# A helical minibinder on the surface of a bacterial isomerase

The surface covered by this binder was a patch of leucines and alanines on a target helix, bordered by glutamates and by loops with exposed backbone. It belonged to 1-(5-phosphoribosyl)-5-[(5-phosphoribosylamino)methylideneamino] imidazole-4-carboxamide isomerase, a histidine biosynthesis enzyme from Bacilli.

Target sequence: MTVIELFPAIDMRGGKCVRLFKGDYNQETVYAESPFEMAKTFACQGAKWIHMVDLDGAKDGKRIHDKDVIRAATELGVNVQIGGGIRTEEDVKYYLDNGVARVIIGSLAIQQPELAVSIIQRFGAEKIVIGLDAKEGMVATHGWLETSSKSAIEVGQYFATHGAKTFIFTDIATDGTLSGPNILANELLAEATGAEVIVSGGISSLSDVKKVAKAAAGSKIGGVIIGKALYENRFTLPEALREVASC

The 68-residue starting minibinder: MSREMREAIRELNILKFRVQLIGYKAILEFARENGLSRRERRRMLQRALRRIKRVFKGLMKAVRRAFR

This is the structural model for those sequences.
């Protein structure tokens, strides 16, 4: 059986660890004052990966929290993946040269698909993750401020044909909630693309984590991003790590 | 483009996604009942996705024509 990866999430805004309700910048909850210290906490709890998002960068289109990200990637002995504020090949190179394990391109992939393909080709499919944030199957961009008419499934198929091997699929309707993950949609994307998909949004319990782990037996589900459930103490990261090890 | 046309196209895209999910769930059930390999199941899905795309492209074209 496949052991999925767990990605504790750190969303960063104004220098703090936050969560947005369904991506709404007007519905912010602040959970910690230091992204690095939160990353250190997750590392001490046994995280192999930490998922970091620069929400100021995602909204404004430039990176802002890069020093905290790089510090986590270099000082904590974990793999870090970063999204938000990635606009150019230089932005990608900057993070990868400074020890970040993977760079996630989201809005850029939708707005400049040929540049996104070039980035995959230049830096390698294992270093570049395509982030597909979707509402009812349609891709959203600019920190979820705009909904496009582009199908997440079709965008995924396009990038898979052009070399992408890993996607993060975020269901906007469940992100920042505890309503459960959209497993069927993630499985559909994985099967439609033939690529690895990381589940994002809606995890509320160890039962949800177990459901994602079970989905990996029948599809290329490779992991799950966990945010609000950890910050709300629905379970701990060590508990979730134990859960996926026993699957 | 009128507000009404935009709303109709948005609803058709939502419906398309729902039909994709229904089709996938049906294919999973069929594959389990008939012992299909993962590769066979995926081929069925790819055919279904192509057909769904064609149908909805036609529906959206028809809606746009109605607003001309």
């Amino acid at each position: 059986m496949t052991v999925i990866e767990l990605f504790p999430a750190i969303d960063m805004r104004g220098g703090k660890c936050v969560r947005l309700f369904k991506g709404d910048y007007n519905q912010e909850t602040v959970y910690a004052e230091s992204p690095f210290e939160m990353a250190k906490t997750f590392a001490c709890q046994g995280a192999k990966w930490i998922h970091m998002v620069d929400l100021d960068g995602a909204k404004d289109g430039k990176r802002i929290h890069d020093k905290d990200v790089i510090r986590a990637a270099t000082e904590l002995g974990v793999n870090v993946q970063i999204g938000g504020g990635i606009r150019t090949e230089e932005d990608v190179k900057y993070y990868l040269d400074n020890g970040v394990a993977r760079v996630i391109i989201g809005s850029l992939a939708i707005q400049q698909p040929e540049l996104a393909v070039s980035i995959i080709q230049r830096f390698g499919a294992e270093k570049i993750v395509i982030g597909l944030d979707a509402k009812e199957g349609m891709v959203a961009t600019h920190g979820w401020l705009e909904t496009s008419s582009k199908s997440a499934i079709e965008v995924g198929q396009y990038f898979a044909t052009h070399g992408a091997k890993t996607f993060i699929f975020t269901d906007i309707a469940t992100d920042g909630t505890l309503s459960g993950p959209n497993i069927l949609a993630n499985e559909l994307l994985a099967e439609a693309t033939g690529a690895e998909v990381i589940v994002s949004g809606g995890i509320s319990s160890l039962s949800d984590v177990k459901k994602v782990a079970k989905a990996a037996a029948g599809s290329k589900i490779g992991g799950v991003i966990i945010g609000k459930a950890l910050y709300e103490n629905r379970f701990t990261l060590p508990e979730a790590l134990r859960e996926v090890a026993s699957c | 483009m009128s507000r009404e046309m935009r709303e109709a196209i948005r609803e058709l895209n939502i419906l398309k996604f729902r039909v994709q999910l229904i089709g996938y769930k049906a294919i999973l059930e069929f594959a389990r009942e008939n012992g299909l390999s993962r590769r066979e199941r995926r081929r069925m899905l790819q055919r279904a996705l192509r057909r769904i795309k064609r149908v909805f492209k036609g529906l959206m074209k028809a809606v746009r024509r109605a607003f001309r």

Every structure and binding outcome here came from computational prediction, and none was measured. A script chose the substitutions, and each mutant was built on and compared with the best design so far, the working design. As we go, residues numbered above 100 are the target's, and the rest are the binder's.

## The central hydrophobic patch

We begin with F17D+Y24A+L49A. On binder helix 1, F17 lay against target E136 and G137, and Y24 against L184, E187, L188 and E191. On helix 2, L49 rested on A192. The modelled interface deteriorated sharply, and the mutant could not be reliably placed on the target. Losing so much nonpolar surface probably explained this, though no single substitution could be blamed.

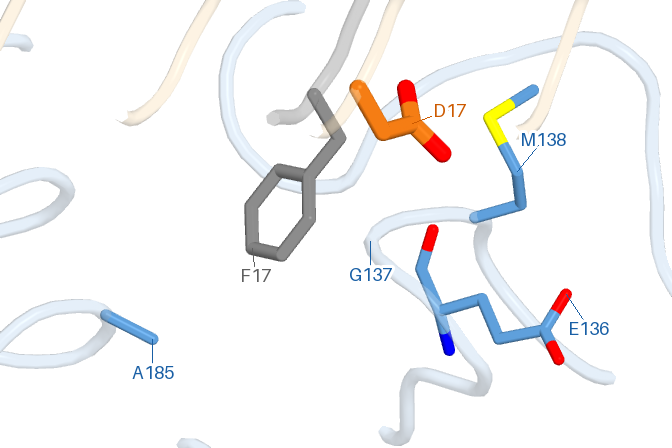
F17D near target E136, G137, M138 and A185, with the old side chain gray, the new one orange and target residues blue. The close-ups each come from a single predicted structure, whose polar contacts are dashed; only those that persist from model to model count as bonds in the text.

Y24F, again made on the starting design, removed just the hydroxyl from the ring lying across L184, E187, L188 and E191. This was predicted to strengthen binding, and the mutant became the working design. F24 kept the same neighbors, while R42 gained a hydrogen bond to the A192 backbone and L45 settled against A192. Leucines and the carbon stems of glutamates probably suited a ring with no polar group to satisfy.

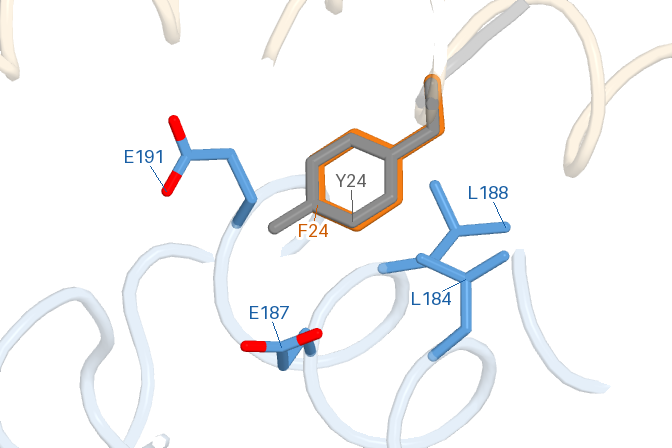
Y24F beside target L184, E187, L188 and E191.

## The rim around the patch

In L28K+R38A+R42N, the original leucine only grazed L184, whereas the arginines hydrogen-bonded to target backbone, R38 at A217 and R42 at E191, A192 and T193. Predicted binding hardly moved, and the working design stayed. K28 formed a salt bridge with E187, A38 made little contact, and N42 bonded only to the E191 backbone. The new charge pair may have offset the lost hydrogen bonds.

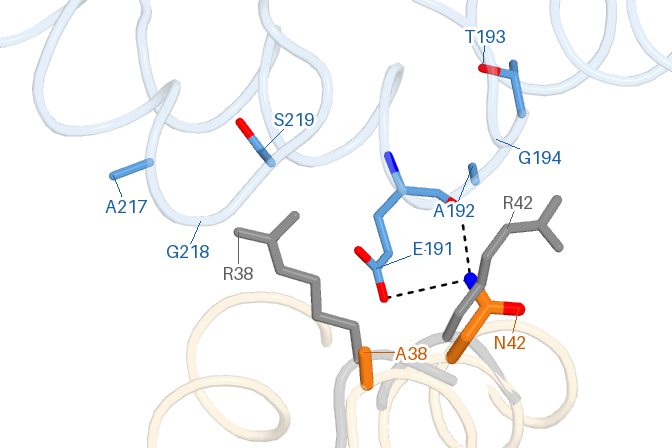
R42N and R38A near target E191 to G194 and A217 to S219.

F17Y added a hydroxyl to the ring resting on E136 and G137. The modelled interface was about as good as before, so the mutant was set aside. Y17 also reached I153, but K53 lost its contact with E154. This partly polar edge apparently accepted either ring.

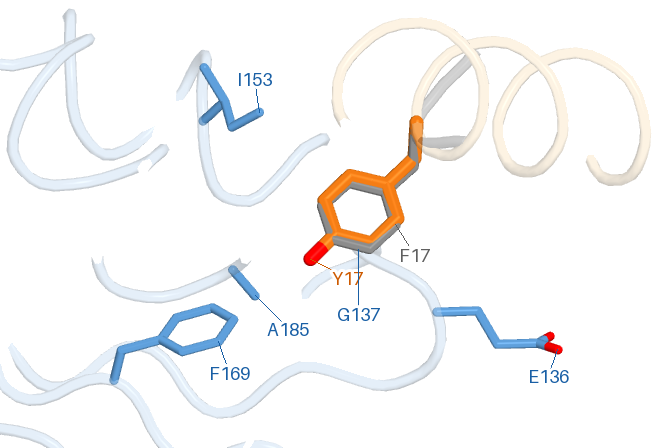
F17Y among target E136, G137, I153, F169 and A185.

Next, L49I moved the branch point of the side chain that touched A192. Binding was predicted to weaken greatly, and the substitution was dropped. I49 touched both L188 and A192, but R42 lost its bonds to the A192 and T193 backbone, and L45 came off A192. In this particular setting, the new shape may have disturbed how helix 2 sat.

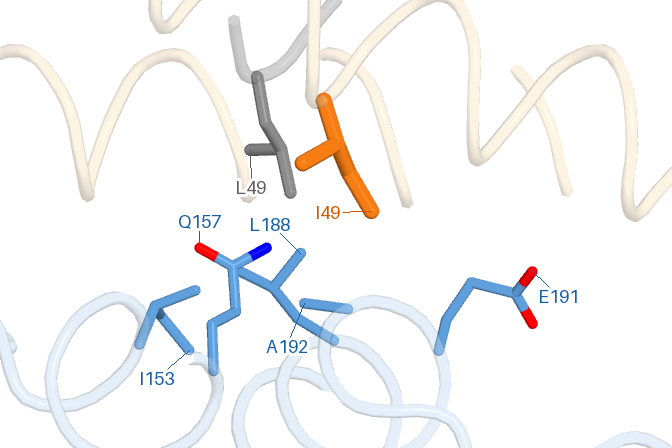
L49I with target I153, Q157, L188, E191 and A192.

R10Y+N13K+R42Q involved both helices. R10 had skimmed E136 and M138, N13 had leaned on M138, and R42 had held the backbone from E191 to T193. Expected binding stayed level, and the working design was retained. Y10 remained peripheral, K13 still met M138, and Q42 bonded only to E191. A new salt bridge from R18 to E136 perhaps balanced contacts lost along helix 2.

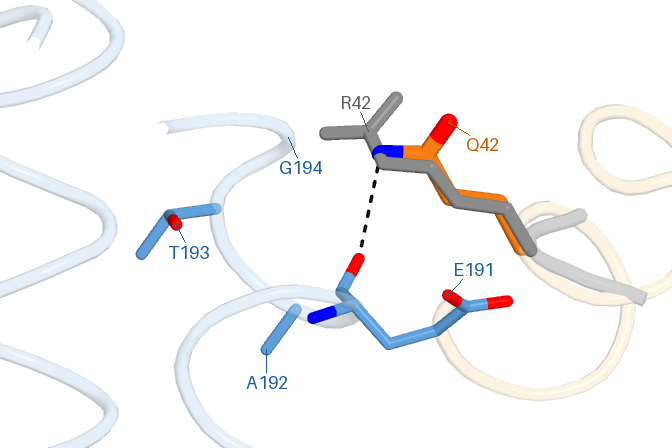
R42Q beside target E191, A192, T193 and G194.

Now consider R10Y+F17Y+Q46L. R10 lay lightly by E136 and M138, F17 covered E136 and G137, and Q46 hydrogen-bonded to Q157 and the A192 backbone. The modelled interface improved, and all three substitutions joined Y24F in the working design.

Y10 only brushed M138, Y17 extended to I153, and L46 packed against A192. Elsewhere, R18 paired with E136, while R42 let go of T193 and both L49 and K53 loosened. Leucine plausibly suited the alanine's methyl group, but Q46L was never tried alone, so the credit belonged to the combination.

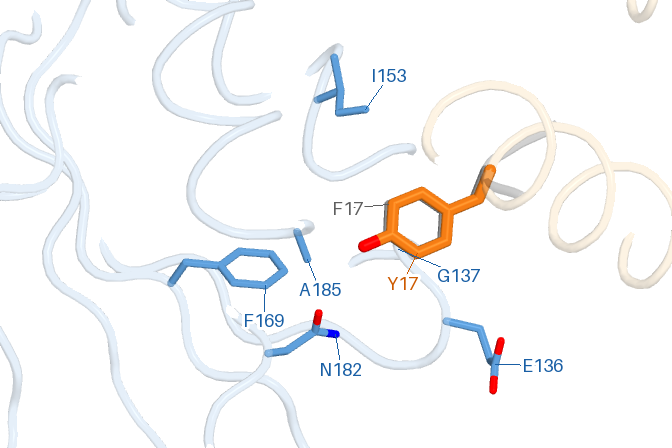
F17Y with target E136, G137, I153, F169, N182 and A185.

## The loop backbone and the flanks

I14V+R38K+R42Q altered the isoleucine on E136 and the arginines bonded to the backbone at A217 (R38) and at E191 and A192 (R42). It made no appreciable difference to predicted binding and was not kept. V14 still touched E136, K38 lay against G218, and Q42 hydrogen-bonded to E191. The shorter side chains seemed to preserve enough contact at these edges.

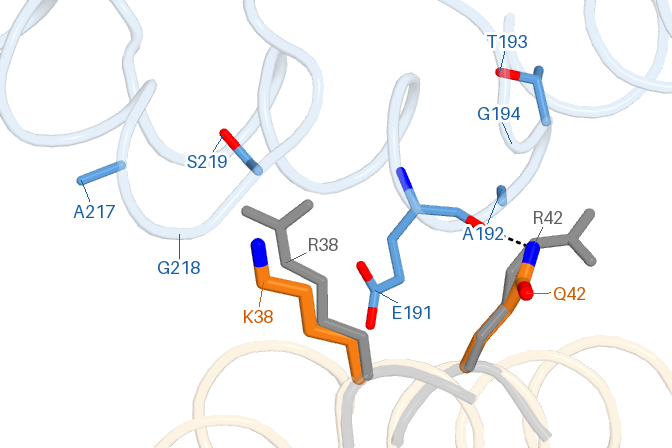
R42Q and R38K near target E191 to G194 and A217 to S219.

A26E put a glutamate on helix 1, replacing an alanine that had no consistent contact with the target. The modelled interface deteriorated severely, and the mutant was discarded. No dependable bound arrangement emerged, so contacts could not explain the result. Possibly the larger, charged side chain upset the packing of the binder's own helices.

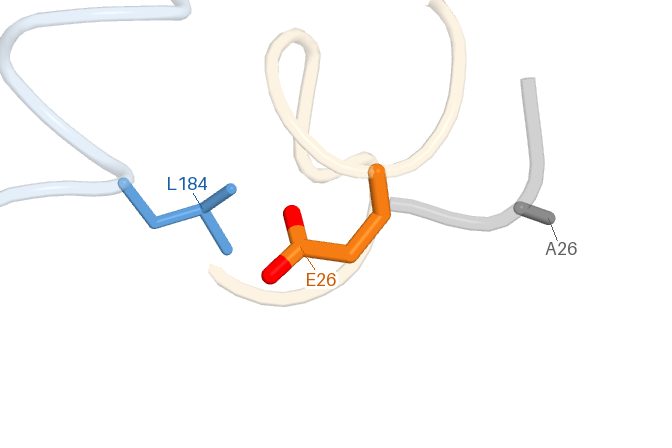
A26E laid onto the working design's pose, near target L184.

Then came R42Q alone, replacing the arginine that held the backbone of E191 and A192. Computed binding was essentially unchanged, and R42 stayed. Q42 gave up A192 but bonded to and packed against E191, and R41 also pressed onto that glutamate. A neutral hydrogen-bond donor evidently sufficed here.

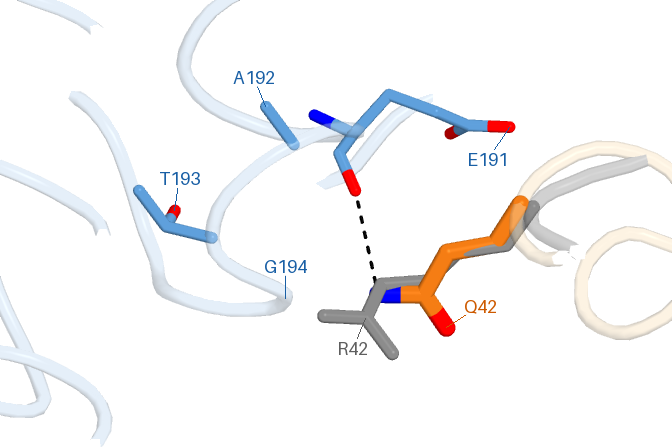
R42Q next to target E191, A192, T193 and G194.

In I14V+R42Q+L49I, the outgoing I14 touched E136, R42 bonded to E191 and A192, and L49 by now only skirted I153, Q157 and A192. The modelled interface held steady, leaving the working design in place. V14 met E136 and M138, Q42 held E191, and I49 rested on I153. Notice that L49I had been costly earlier. Its effect apparently depended on its surroundings, which now included L46 and Q42.

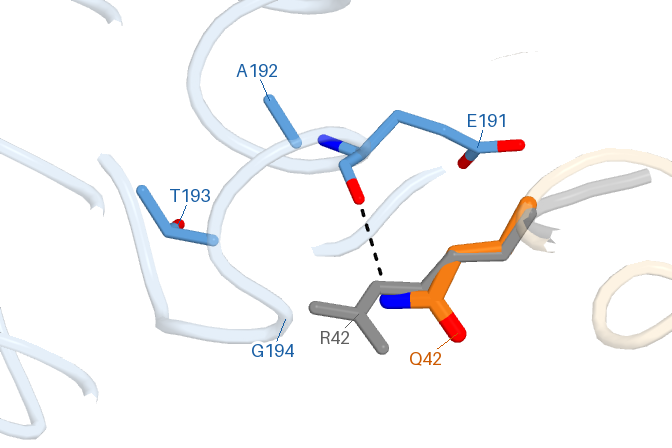
R42Q in this mutant, alongside target E191 to G194.

## The patch and its acidic border

F24L+R41Q+K53D changed the ring on the central patch, the arginine that paired with E191 and bonded to the G218 backbone, and a lysine barely reaching E154. It was predicted to weaken binding and went no further. L24 no longer reached E191, Q41 made a hydrogen bond in place of the salt bridge, and D53 brought a negative charge close to E154. Reduced packing and less favorable charges could each have contributed.

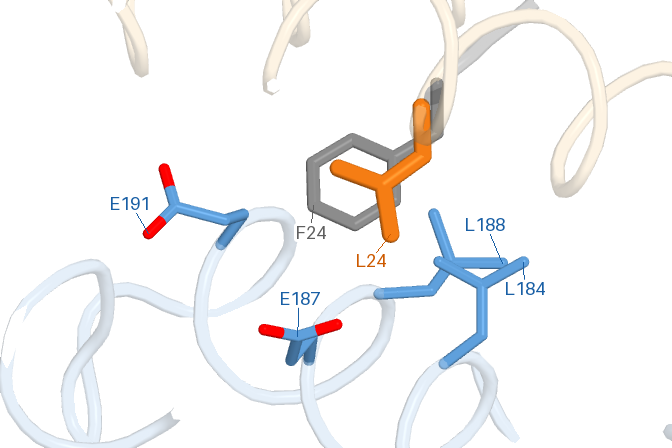
F24L facing target L184, E187, L188 and E191.

L21F+L45H+L46Y exchanged leucines for rings. L21 had covered L184, A185 and L188, L45 had covered L188, E191 and A192, and L46 had touched A192. A large deterioration of the modelled interface followed, so the leucines remained. F21 kept the same partners, but H45 lost L188 and Y46 made no lasting contact. Together, the rigid and partly polar rings probably fitted this aliphatic surface poorly.

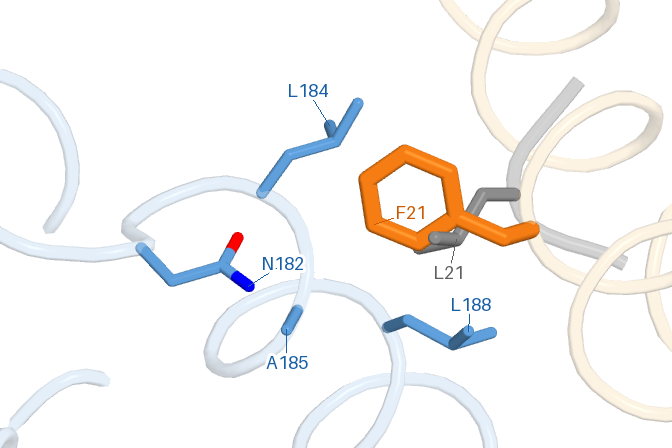
L21F near target N182, L184, A185 and L188.

I14V by itself trimmed one carbon from the side chain lying on E136. Predicted binding neither strengthened nor weakened noticeably, and I14 was retained. Valine made the same contact, suggesting that the extra carbon contributed little.

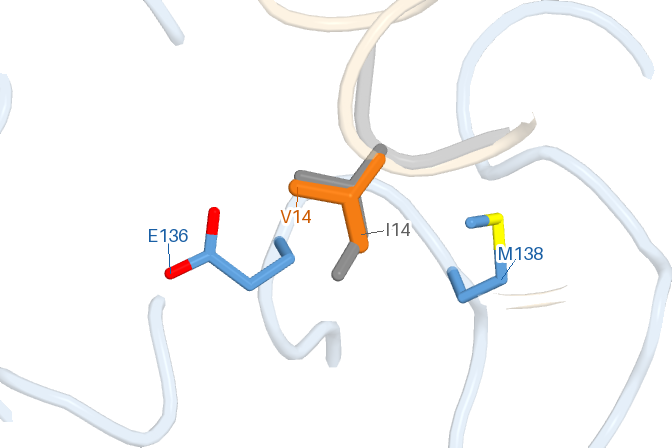
I14V beside target E136 and M138.

L49R placed a long, charged side chain where leucine had lightly touched I153, Q157 and A192. The mutant was predicted to weaken binding substantially and was not adopted. R49 packed against A192, but R41 lost its salt bridge to E191, and R42 lost both its backbone bond and its packing there. Another arginine on this already basic helix may have displaced its neighbors.

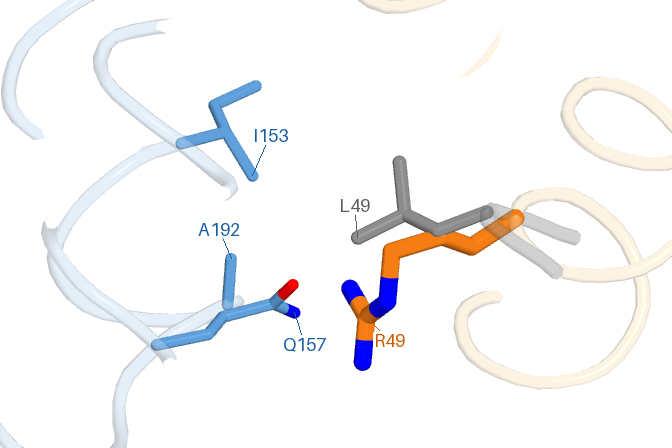
L49R with target I153, Q157 and A192.

## The whole interface

The best design overall was R10Y+F17Y+Y24F+Q46L. Its interface was modelled with confidence and was greatly improved over the start.

Final sequence: MSREMREAIYELNILKYRVQLIGFKAILEFARENGLSRRERRRMLLRALRRIKRVFKGLMKAVRRAFR

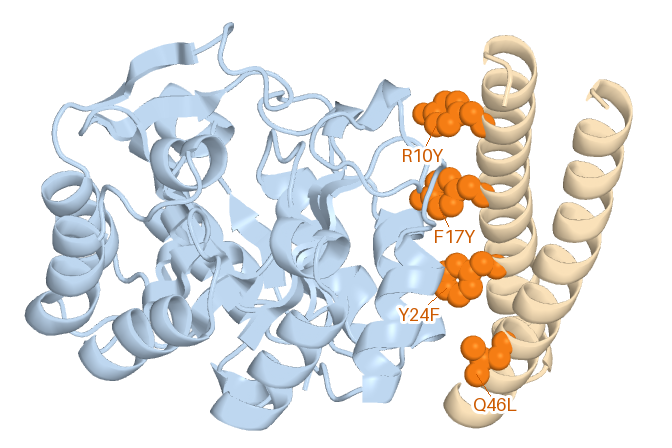
The final complex, with the target pale blue, the binder pale orange and side chains that differ from the start as orange spheres.

So what did this target want from a binder? The predictions favored a nonpolar center over target L184, A185, L188 and A192, with phenylalanine at binder position 24 and leucines at 21, 45 and 46. An aromatic ring at 17 covered E136 and G137. Of these choices, only phenylalanine over tyrosine at 24 was shown to help on its own.

Around that center, K16, R18 and R41 supplied positive charges for target E154, E136 and E191, respectively. The edges were more forgiving: position 14 took isoleucine or valine, 42 took arginine or glutamine against the backbone, and 38 tolerated shorter residues in combinations.

The predictions disfavored stripping the hydrophobic face, replacing the central leucines together with rings, and shrinking F24 while removing positive charges near the target's glutamates. They also disfavored arginine at 49, where leucine was the safest choice, and glutamate in place of A26, even though that alanine made no steady contact with the target.